Side-chain changes in an antibody Fv modelled against S23 ribosomal protein

Target, S23 ribosomal protein (possibly a single domain of it): MDNLLVWKKAHELTLKIYEATKDFPRDELFGLTSQMRRASTSIPCNIVEGKARGSSKEFKRFLLIARGSLEELKYQIMLSKDLNYIDEEKHDVLQEKAKEVGRLLNGLMVSVDKSGK

Starting Fv, numbered sequentially along each chain: VH: EVKLEESGGGLVQPGGSMKLSCAASGFTFRYYIMDWVRQSPEKGLEWVAEIYPYLMPDAIHYAESVKGRFTVSRDDSKSSVYLQMNSLRAEDTGIYYCSGGAGDYWGQGTLVTVSA VL: QVVLTQSPGIMSASPGEKVTITCSASSSVHSMYWFQQKPGTSPKLWIYSTSGLASGVPARFRGSGSGTSYSLTISRMEAEDAATYYCQQDSDDTITFGGGTKLEIK

The two are predicted to dock like this:
């Protein structure tokens, strides 16, 4: 069930990103708004796709892609605060949820390595 | 504005059945994980059941105390989640809340009293 | 299943006092969530994922911890902080709450 919990937390983060970007300036619609939504959705999507591939090696490859998207998103959350699109409270909530996803992803990758046959 | 509204509570005898409903509005319901949480003076808050979005249709979880007796379901066309409660016991008495968005949204609750 | 034990169960604090509520987990958890509830109202998510203050939560609140030990701290108690606080964790296929800490103002 570890991959379901990681998916759950990544999905919840994605929904919070859509909520947070809802009121971004329209100039960002195809900029930061679109990029953050894409980076956030990439996380749960890669978890499910990697799982569906059926091998531990492929699963880990997709989990690494998910972790890369998560780091991109963490930067974009910080940038959103620095641009005053979100306040400190929203920024802190999003960053803490992103860190939680990161811990769960890292734990899942360790688990996948141990099953690595 | 997000709104969650529970209904269907009331008085029921031990061994009886009851179905709770939660109607949602103000968000895109079909994407959200939904939970039932109950509260009593003796136990405080107690998670009951969780149902995932249609993308994960087999992900339904129950607290051990209600497993086999309660069934959670959802109808995305009506933006509603349901809790079918069977074989009710005195310890099931409490206020039942519908919750969404990992605890971001809560209804006002509906009282269930299981008493002879 | 992870059991959360909150301490104390009930406490009182005078205005301006520092308040610490603890939540101990029976096994390591990834993060802790905190809810505030006042009489006659539904719970409100107060602290996300260990330390993230929800929107509108005063800066005097702080969440911290890791592993099996978590806390909610109020740097200076105010009358409006009187409420019951619950910790909550999400693990595997279960969610559990602590038993609650009723915080009263003196």
């Amino acid at each position: 069930m570890d991959n379901l919990l990681v998916w759950k937390k990544a999905h919840e983060l994605t929904l919070k990103i859509y909520e947070a970007t809802k009121d971004f300036p329209r100039d960002e619609l195809f900029g930061l708004t679109s990029q953050m939504r894409r980076a956030s959705t990439s996380i749960p999507c890669n978890i499910v796709e990697g799982k569906a591939r059926g091998s531990s090696k492929e699963f880990k490859r997709f989990l690494l892609i998910a972790r890369g998207s998560l780091e991109e998103l963490k930067y974009q959350i910080m940038l959103s605060k620095d641009l005053n699109y979100i306040d400190e409270e929203k920024h802190d909530v999003l960053q803490e949820k992103a860190k939680e996803v990161g811990r769960l992803l890292n734990g899942l990758m360790v688990s996948v390595d141990k099953s690595g046959k | 504005e997000v709104k969650l509204e529970e209904s269907g509570g009331g008085l029921v005898q031990p061994g009886g059945s009851m179905k709770l409903s939660c109607a949602a509005s103000g968000f895109t319901f079909r994407y959200y994980i939904m939970d039932w949480v109950r509260q009593s003076p003796e136990k405080g808050l107690e998670w009951v059941a969780e149902i995932y979005p249609y993308l994960m249709p087999d992900a339904i979880h129950y607290a051990e105390s209600v497993k086999g007796r309660f069934t959670v379901s959802r109808d995305d066309s009506k933006s509603s989640v349901y809790l079918q409660m069977n074989s009710l016991r005195a310890e099931d008495t409490g206020i039942y809340y519908c919750s969404g968005g990992a605890g971001d949204y809560w209804g006002q609750g509906t009282l269930v009293t299981v008493s002879a | 299943q992870v059991v959360l034990t909150q301490s104390p169960g009930i406490m009182s604090a005078s205005p301006g006092e520092k308040v610490t509520i603890t939540c101990s987990a029976s096994s390591s958890v990834h993060s802790m969530y905190w809810f505030q509830q006042k009489p006659g109202t539904s719970p409100k998510l107060w602290i996300y994922s260990t330390s993230g203050l929800a929107s509108g939560v005063p800066a005097r609140f702080r969440g911290s911890g890791s592993g099996t030990s978590y806390s909610l701290t109020i740097s200076r108690m105010e009358a409006e902080d009187a409420a019951t606080y619950y910790c909550q964790q999400d693990s595997d296929d279960t969610i559990t709450f602590g038993g609650g800490t009723k915080l009263e103002i003196k």

Nobody measured binding here; all structures and outcomes came from computational prediction.

1. Light-chain S49E and D90A yielded a variant predicted to grip the target far less firmly than the baseline, the starting design. Ser49 in CDR-L2 had hydrogen-bonded to target Glu96 and Glu100, and Asp90 in CDR-L3 had formed salt bridges with target Lys8 and Lys9. No reliable pose emerged, but adding a negative charge beside glutamates and removing one beside lysines could both have hurt.

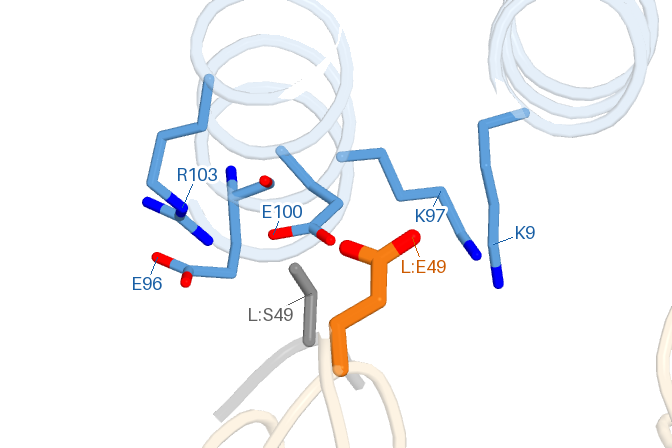
Light-chain S49E near target Glu96 and Glu100, with the old side chain gray, the new one orange and target residues blue. Each close-up shows one of several predicted models, with close polar atoms joined by dashes; some don't hold up in repeat predictions, and the text doesn't count them.

2. With heavy-chain Y52H and light-chain S31G and S49T in place, predicted binding fell. Tyr52 in CDR-H2 had rested against target Leu4, Trp7 and Lys8, whereas the smaller histidine only grazed the first two. Gly31 in CDR-L1 lost serine's hydrogen bond to target Glu100, and Thr49 leaned on that glutamate without serine's hydrogen bonds. Any of these losses might have contributed.

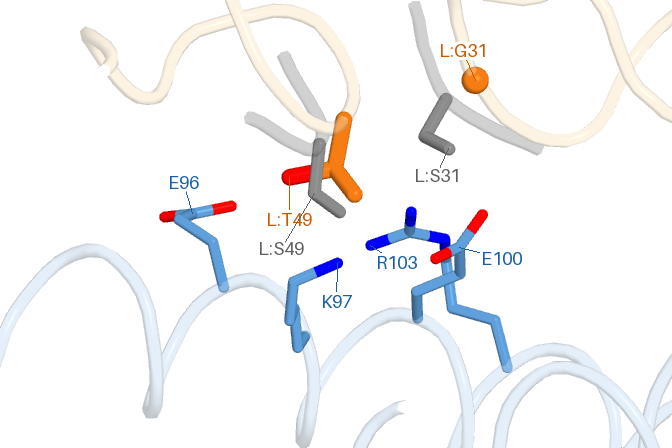
Light-chain S49T and S31G with target Glu96, Lys97, Glu100 and Arg103.

3. For heavy-chain Y52E with light-chain D90Q, the predicted outcome was a large loss of affinity. The complex could not be modelled with confidence. Glutamate was plausibly a poor substitute for a ring lying on target Leu4 and Trp7, while glutamine removed the charge facing target Lys8 and Lys9, but the two effects could not be separated.

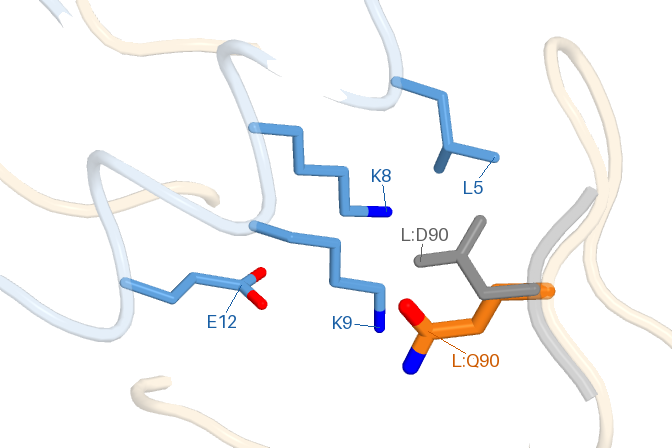
Light-chain D90Q, overlaid on the earlier pose, with target Leu5, Lys8, Lys9 and Glu12.

4. Combining heavy-chain A102H with light-chain Y48F and S49R gave a variant predicted to bind much more loosely. Ala102 in CDR-H3 had sat against target Glu12, and framework Tyr48 had hydrogen-bonded to target Lys16 and touched Val93. Histidine and arginine may have crowded sites that held small residues, though without a trustworthy pose this remained a guess.

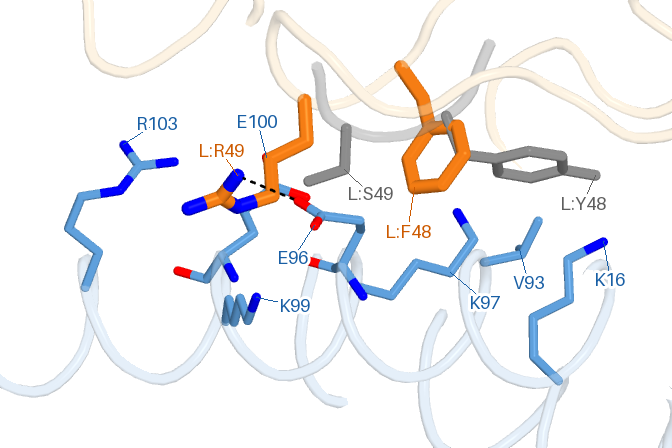
Light-chain S49R and Y48F with target Lys16, Val93, Glu96 and Glu100.

5. Carrying heavy-chain I33E and light-chain S31R and Y33Q, the variant was expected to underperform the baseline badly. Ile33 in CDR-H1 had packed against target Lys8, Ser31 had bonded to target Glu100, and Tyr33 to both Lys97 and Glu100. The new charges looked complementary on paper, yet no convincing pose formed, perhaps because the original shapes mattered more.

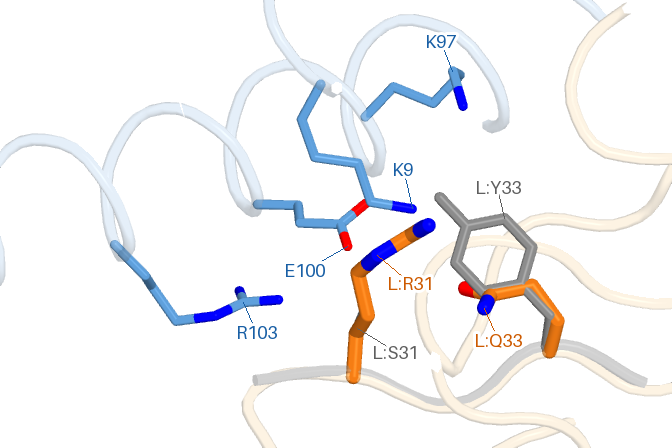
Light-chain S31R and Y33Q, overlaid on the earlier pose, with target Lys9, Lys97, Glu100 and Arg103.

6. Predicted binding by the heavy-chain I33F, light-chain D90L variant trailed the baseline by a wide margin. Both positions had faced target Lys8, and the variant found no dependable pose. Leucine could not replace aspartate's salt bridges, and phenylalanine may have been too bulky for isoleucine's spot.

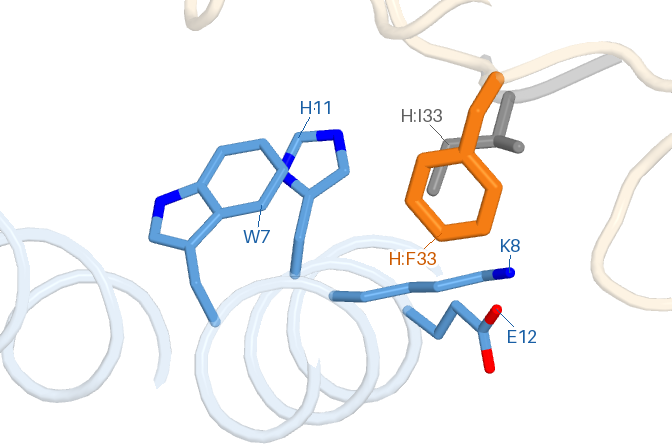
Heavy-chain I33F with target Trp7, Lys8, His11 and Glu12.

7. Heavy-chain A102S and light-chain D90Q yielded a variant predicted to grip more firmly, and it became the baseline. Where alanine had simply touched target Glu12, serine hydrogen-bonded to it and to Lys9. Gln90 traded salt bridges for hydrogen bonds to target Lys8 and Lys9, also removing a negative charge close to Glu12. Neither change could be credited alone, but D90Q's presence here pointed to Y52E as the likelier problem in variant 3.

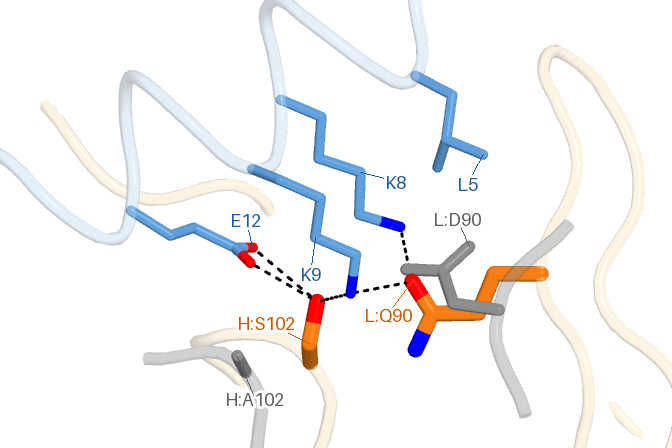
Light-chain D90Q and heavy-chain A102S with target Leu5, Lys8, Lys9 and Glu12.

8. With heavy-chain P53D and light-chain H30N and Q90E in place, predicted binding rose, and all three were carried forward. Pro53 in CDR-H2 had hardly reached target His11, whereas aspartate packed against it and made a hydrogen bond. Asn30 in CDR-L1 gave up histidine's contact with target Leu5, kept Leu104 and added hydrogen bonds to Arg103. Glu90 restored the salt bridges to target Lys8 and Lys9 and packed against Leu5 and Lys8, so it seemed to combine aspartate's charge with glutamine's reach.

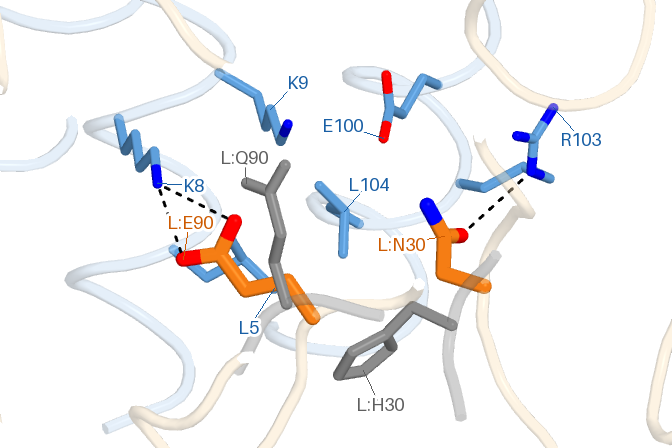
Light-chain Q90E and H30N with target Leu5, Lys8, Lys9, Arg103 and Leu104.

9. For heavy-chain D53P and S102E with light-chain D92S, the prediction was a large loss of affinity. Returning to proline gave up the bond to target His11. Glu102 gained salt bridges to target Lys9 and Lys97, but pressed its charge against Glu12, serine's former hydrogen-bond partner. Ser92 in CDR-L3 replaced a like-charge encounter with target Asp2 by a hydrogen bond, so the heavy-chain changes looked the likelier liabilities.

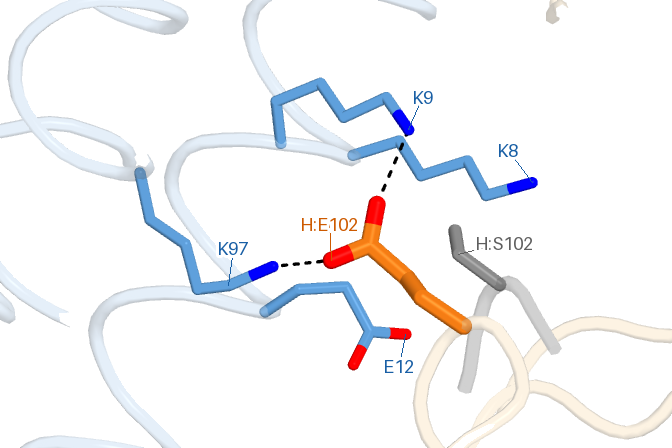
Heavy-chain S102E with target Lys8, Lys9, Glu12 and Lys97.

10. Light-chain Y48F, on its own, was predicted to make binding tighter and joined the baseline. By this stage Tyr48 had no hydrogen bond and packed only against target Val93. Phenylalanine covered Val93, Glu96 and Lys97, suggesting that dropping an unpaired hydroxyl let the ring settle against the helix. Hydrogen bonds to target Arg103 also moved from light-chain Asn30 to Ser49, and light-chain Ser31 lost its bond to target Glu100. In hindsight, Y48F was probably not the trouble in variant 4.

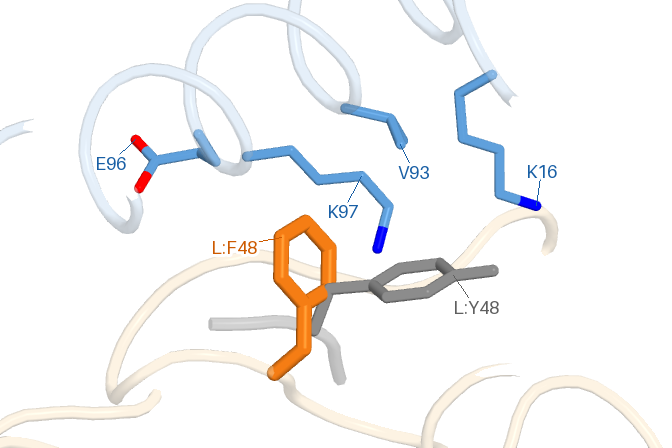
Light-chain Y48F with target Lys16, Val93, Glu96 and Lys97.

11. With heavy-chain D104S and light-chain Y33F and S49N included, the variant was expected to underperform the baseline. Ser104 in CDR-H3 lost aspartate's salt bridge to target Lys16. Phe33 lost tyrosine's hydrogen bonds to target Lys9 and Glu100, so this hydroxyl, unlike the one at 48, had been in use. Asn49 bonded to target Glu96 instead of Arg103, which apparently did not make up the difference.

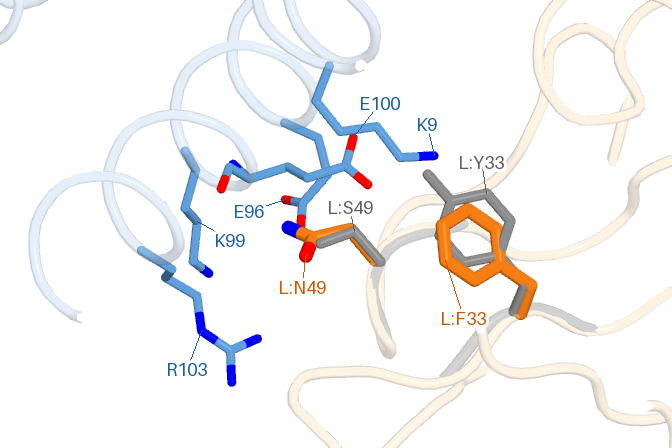
Light-chain S49N and Y33F with target Lys9, Glu96, Glu100 and Arg103.

12. Modelled binding by the variant with heavy-chain Y52V and light-chain S49P and E90W lagged far behind the baseline. It had no credible pose to inspect. Valine presumably could not span target Leu4, Trp7 and Lys8 as tyrosine had, proline lacked a hydroxyl for Arg103, and tryptophan put an uncharged bulk where glutamate had paired with two lysines.

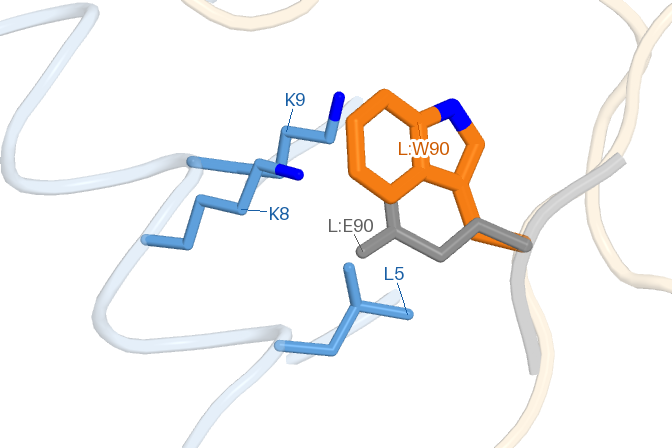
Light-chain E90W, overlaid on the earlier pose, with target Leu5, Lys8 and Lys9.

13. Heavy-chain D53K and light-chain F48L yielded a variant predicted to hold the target much less firmly. Lys53 made no lasting contact where aspartate had bonded to target His11, and nearby heavy-chain Leu55 and Met56 came off target Trp7. Leu48 kept target Val93 and Lys97 but lost Glu96. The charge reversal may have unsettled CDR-H2, though the lost ring could also have mattered.

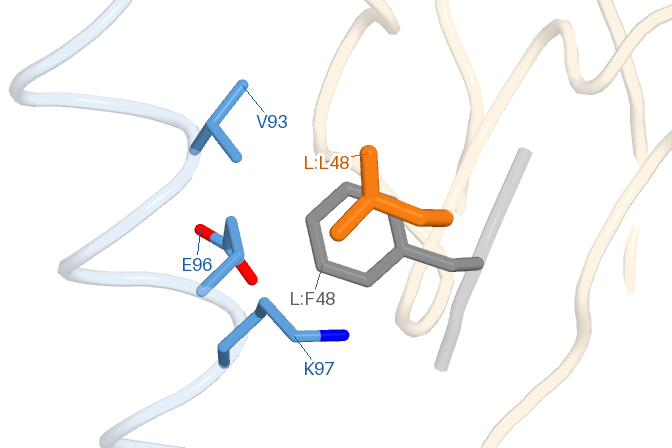
Light-chain F48L with target Val93, Glu96 and Lys97.

14. With heavy-chain S102P as the only change, predicted binding fell sharply. Serine's hydrogen bonds to target Lys9 and Glu12 disappeared and the pose shifted, leaving proline just brushing target Gly107. Proline has neither a hydroxyl nor a backbone NH and restricts loop shape, so it probably disturbed CDR-H3 as well as removing those bonds.

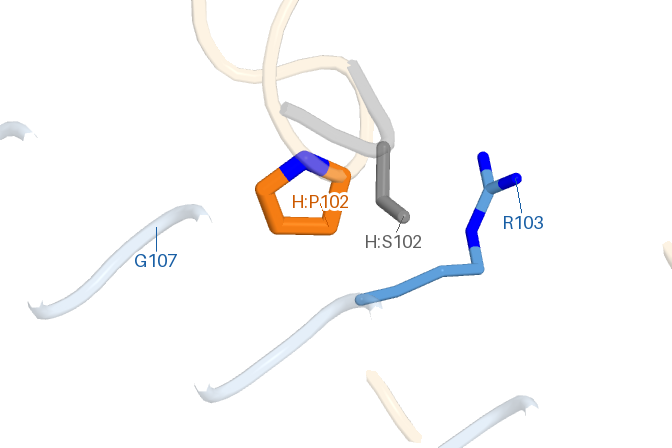
Heavy-chain S102P with target Arg103 and Gly107, the old binder overlaid on the new pose.

15. For heavy-chain Y32D alone, the predicted outcome was a loss of affinity. Tyr32 in CDR-H1 had lain against target Leu15, which aspartate scarcely reached, and heavy-chain Asp53 also lost its packing on target His11. A short, charged side chain was likely a poor cover for a hydrophobic leucine.

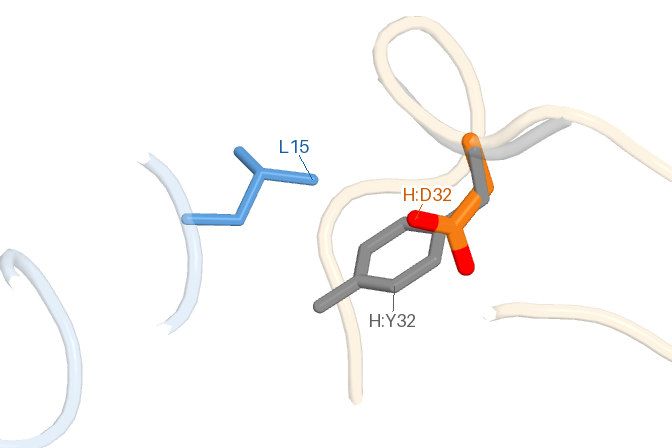
Heavy-chain Y32D with target Leu15.

16. Light-chain I95D, again a single change, was predicted to make binding far looser. Ile95 in CDR-L3 had made only glancing contact with target Lys8, and the variant gave no reliable pose, so contacts did not explain the result. The isoleucine may have supported the loop or the pairing of the two chains.

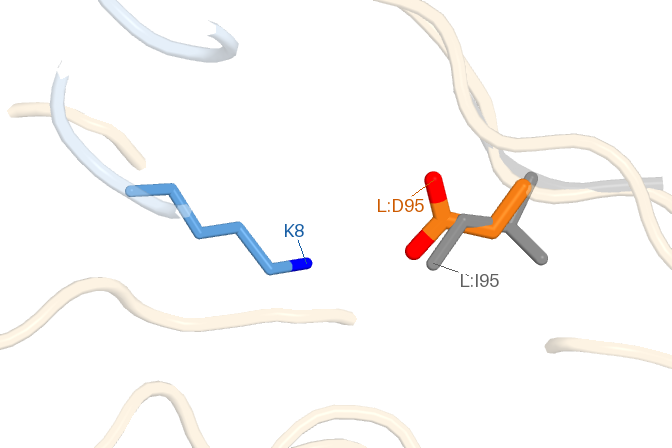
Light-chain I95D, overlaid on the earlier pose, with target Lys8.

17. Carrying heavy-chain G101N and S102E, the variant was expected to fall short of the baseline. Position 101 stayed peripheral, with glycine skimming target Glu12 and asparagine skimming Lys16. Glu102 again replaced serine's hydrogen bonds with salt bridges to target Lys9 and Lys97, this time lying close to both Glu12 and Glu100. Repulsion may have outweighed the new pairs, although losing glycine's flexibility could have contributed.

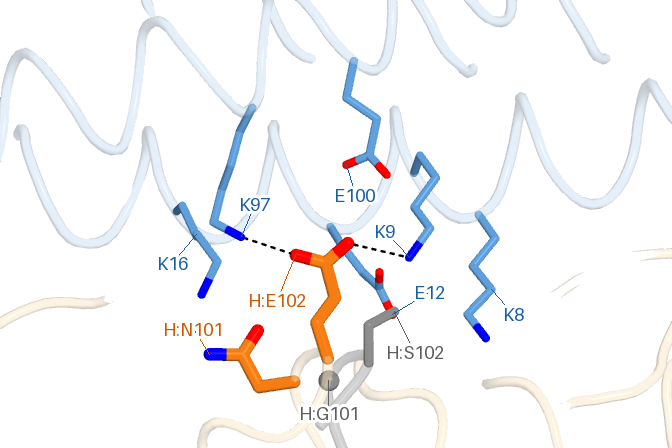
Heavy-chain S102E and G101N with target Lys9, Glu12, Lys16, Lys97 and Glu100.

18. Predicted binding by the heavy-chain Y52H, light-chain F48Y variant trailed the baseline heavily, and its pose was too uncertain to read. F48Y undid the favorable change from variant 10, while Y52H shrank the ring on target Leu4, Trp7 and Lys8, as in variant 2. Both probably played a part.

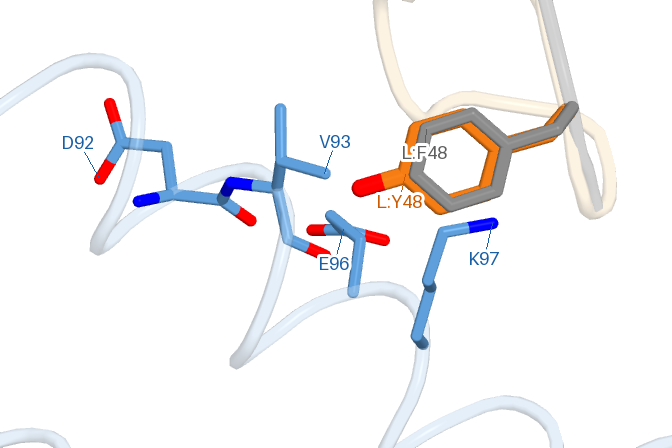
Light-chain F48Y, overlaid on the earlier pose, with target Val93, Glu96 and Lys97.

The best design was variant 10, carrying heavy-chain P53D and A102S and light-chain H30N, Y48F and D90E. Its interface was modelled with confidence, and its predicted binding was far better than that of the starting design.

Final sequence: VH: EVKLEESGGGLVQPGGSMKLSCAASGFTFRYYIMDWVRQSPEKGLEWVAEIYDYLMPDAIHYAESVKGRFTVSRDDSKSSVYLQMNSLRAEDTGIYYCSGGSGDYWGQGTLVTVSA VL: QVVLTQSPGIMSASPGEKVTITCSASSSVNSMYWFQQKPGTSPKLWIFSTSGLASGVPARFRGSGSGTSYSLTISRMEAEDAATYYCQQESDDTITFGGGTKLEIK

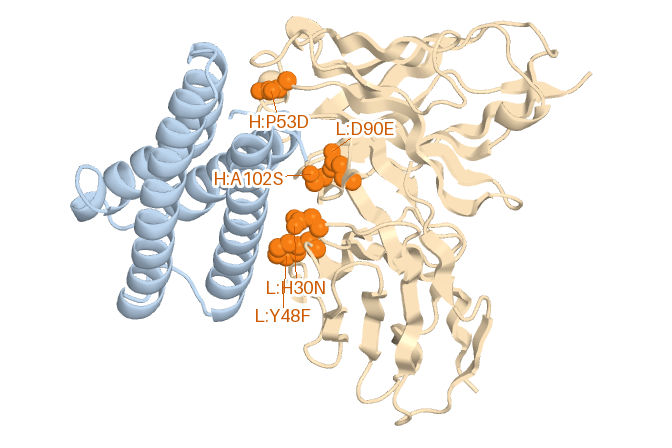
The final complex, with the target pale blue, the binder pale orange and side chains that differ from the start as orange spheres.

On the target helix running from Leu4 to Lys16, the predictions favored aromatic cover for the hydrophobic residues: heavy-chain Tyr52 over Leu4 and Trp7, and heavy-chain Tyr32 on Leu15. They favored acids facing the lysines, with light-chain Glu90 at Lys8 and Lys9 and heavy-chain Asp104 at Lys16; heavy-chain Glu50 and Ile33 also met Lys8 in the final model. Heavy-chain Asp53 suited target His11, and a small, neutral hydrogen bonder, heavy-chain Ser102, suited the mixed charges of target Lys9 and Glu12.

On the other helix, they favored a plain aromatic ring, light-chain Phe48, against target Val93, Glu96 and Lys97. Hydroxyls were preferred where they had partners, with light-chain Tyr33 bridging target Lys9 and Glu100, and light-chain Ser49 reaching Arg103.

The clearest things to avoid, each predicted to weaken binding on its own, were proline at heavy-chain 102 and aspartate at heavy-chain 32 or light-chain 95. Evidence from combined changes was less direct, but argued against replacing heavy-chain Tyr52 or light-chain Ser49, putting hydrophobic residues at light-chain 90, or placing glutamate at heavy-chain 102, where the target's lysines had acidic neighbors.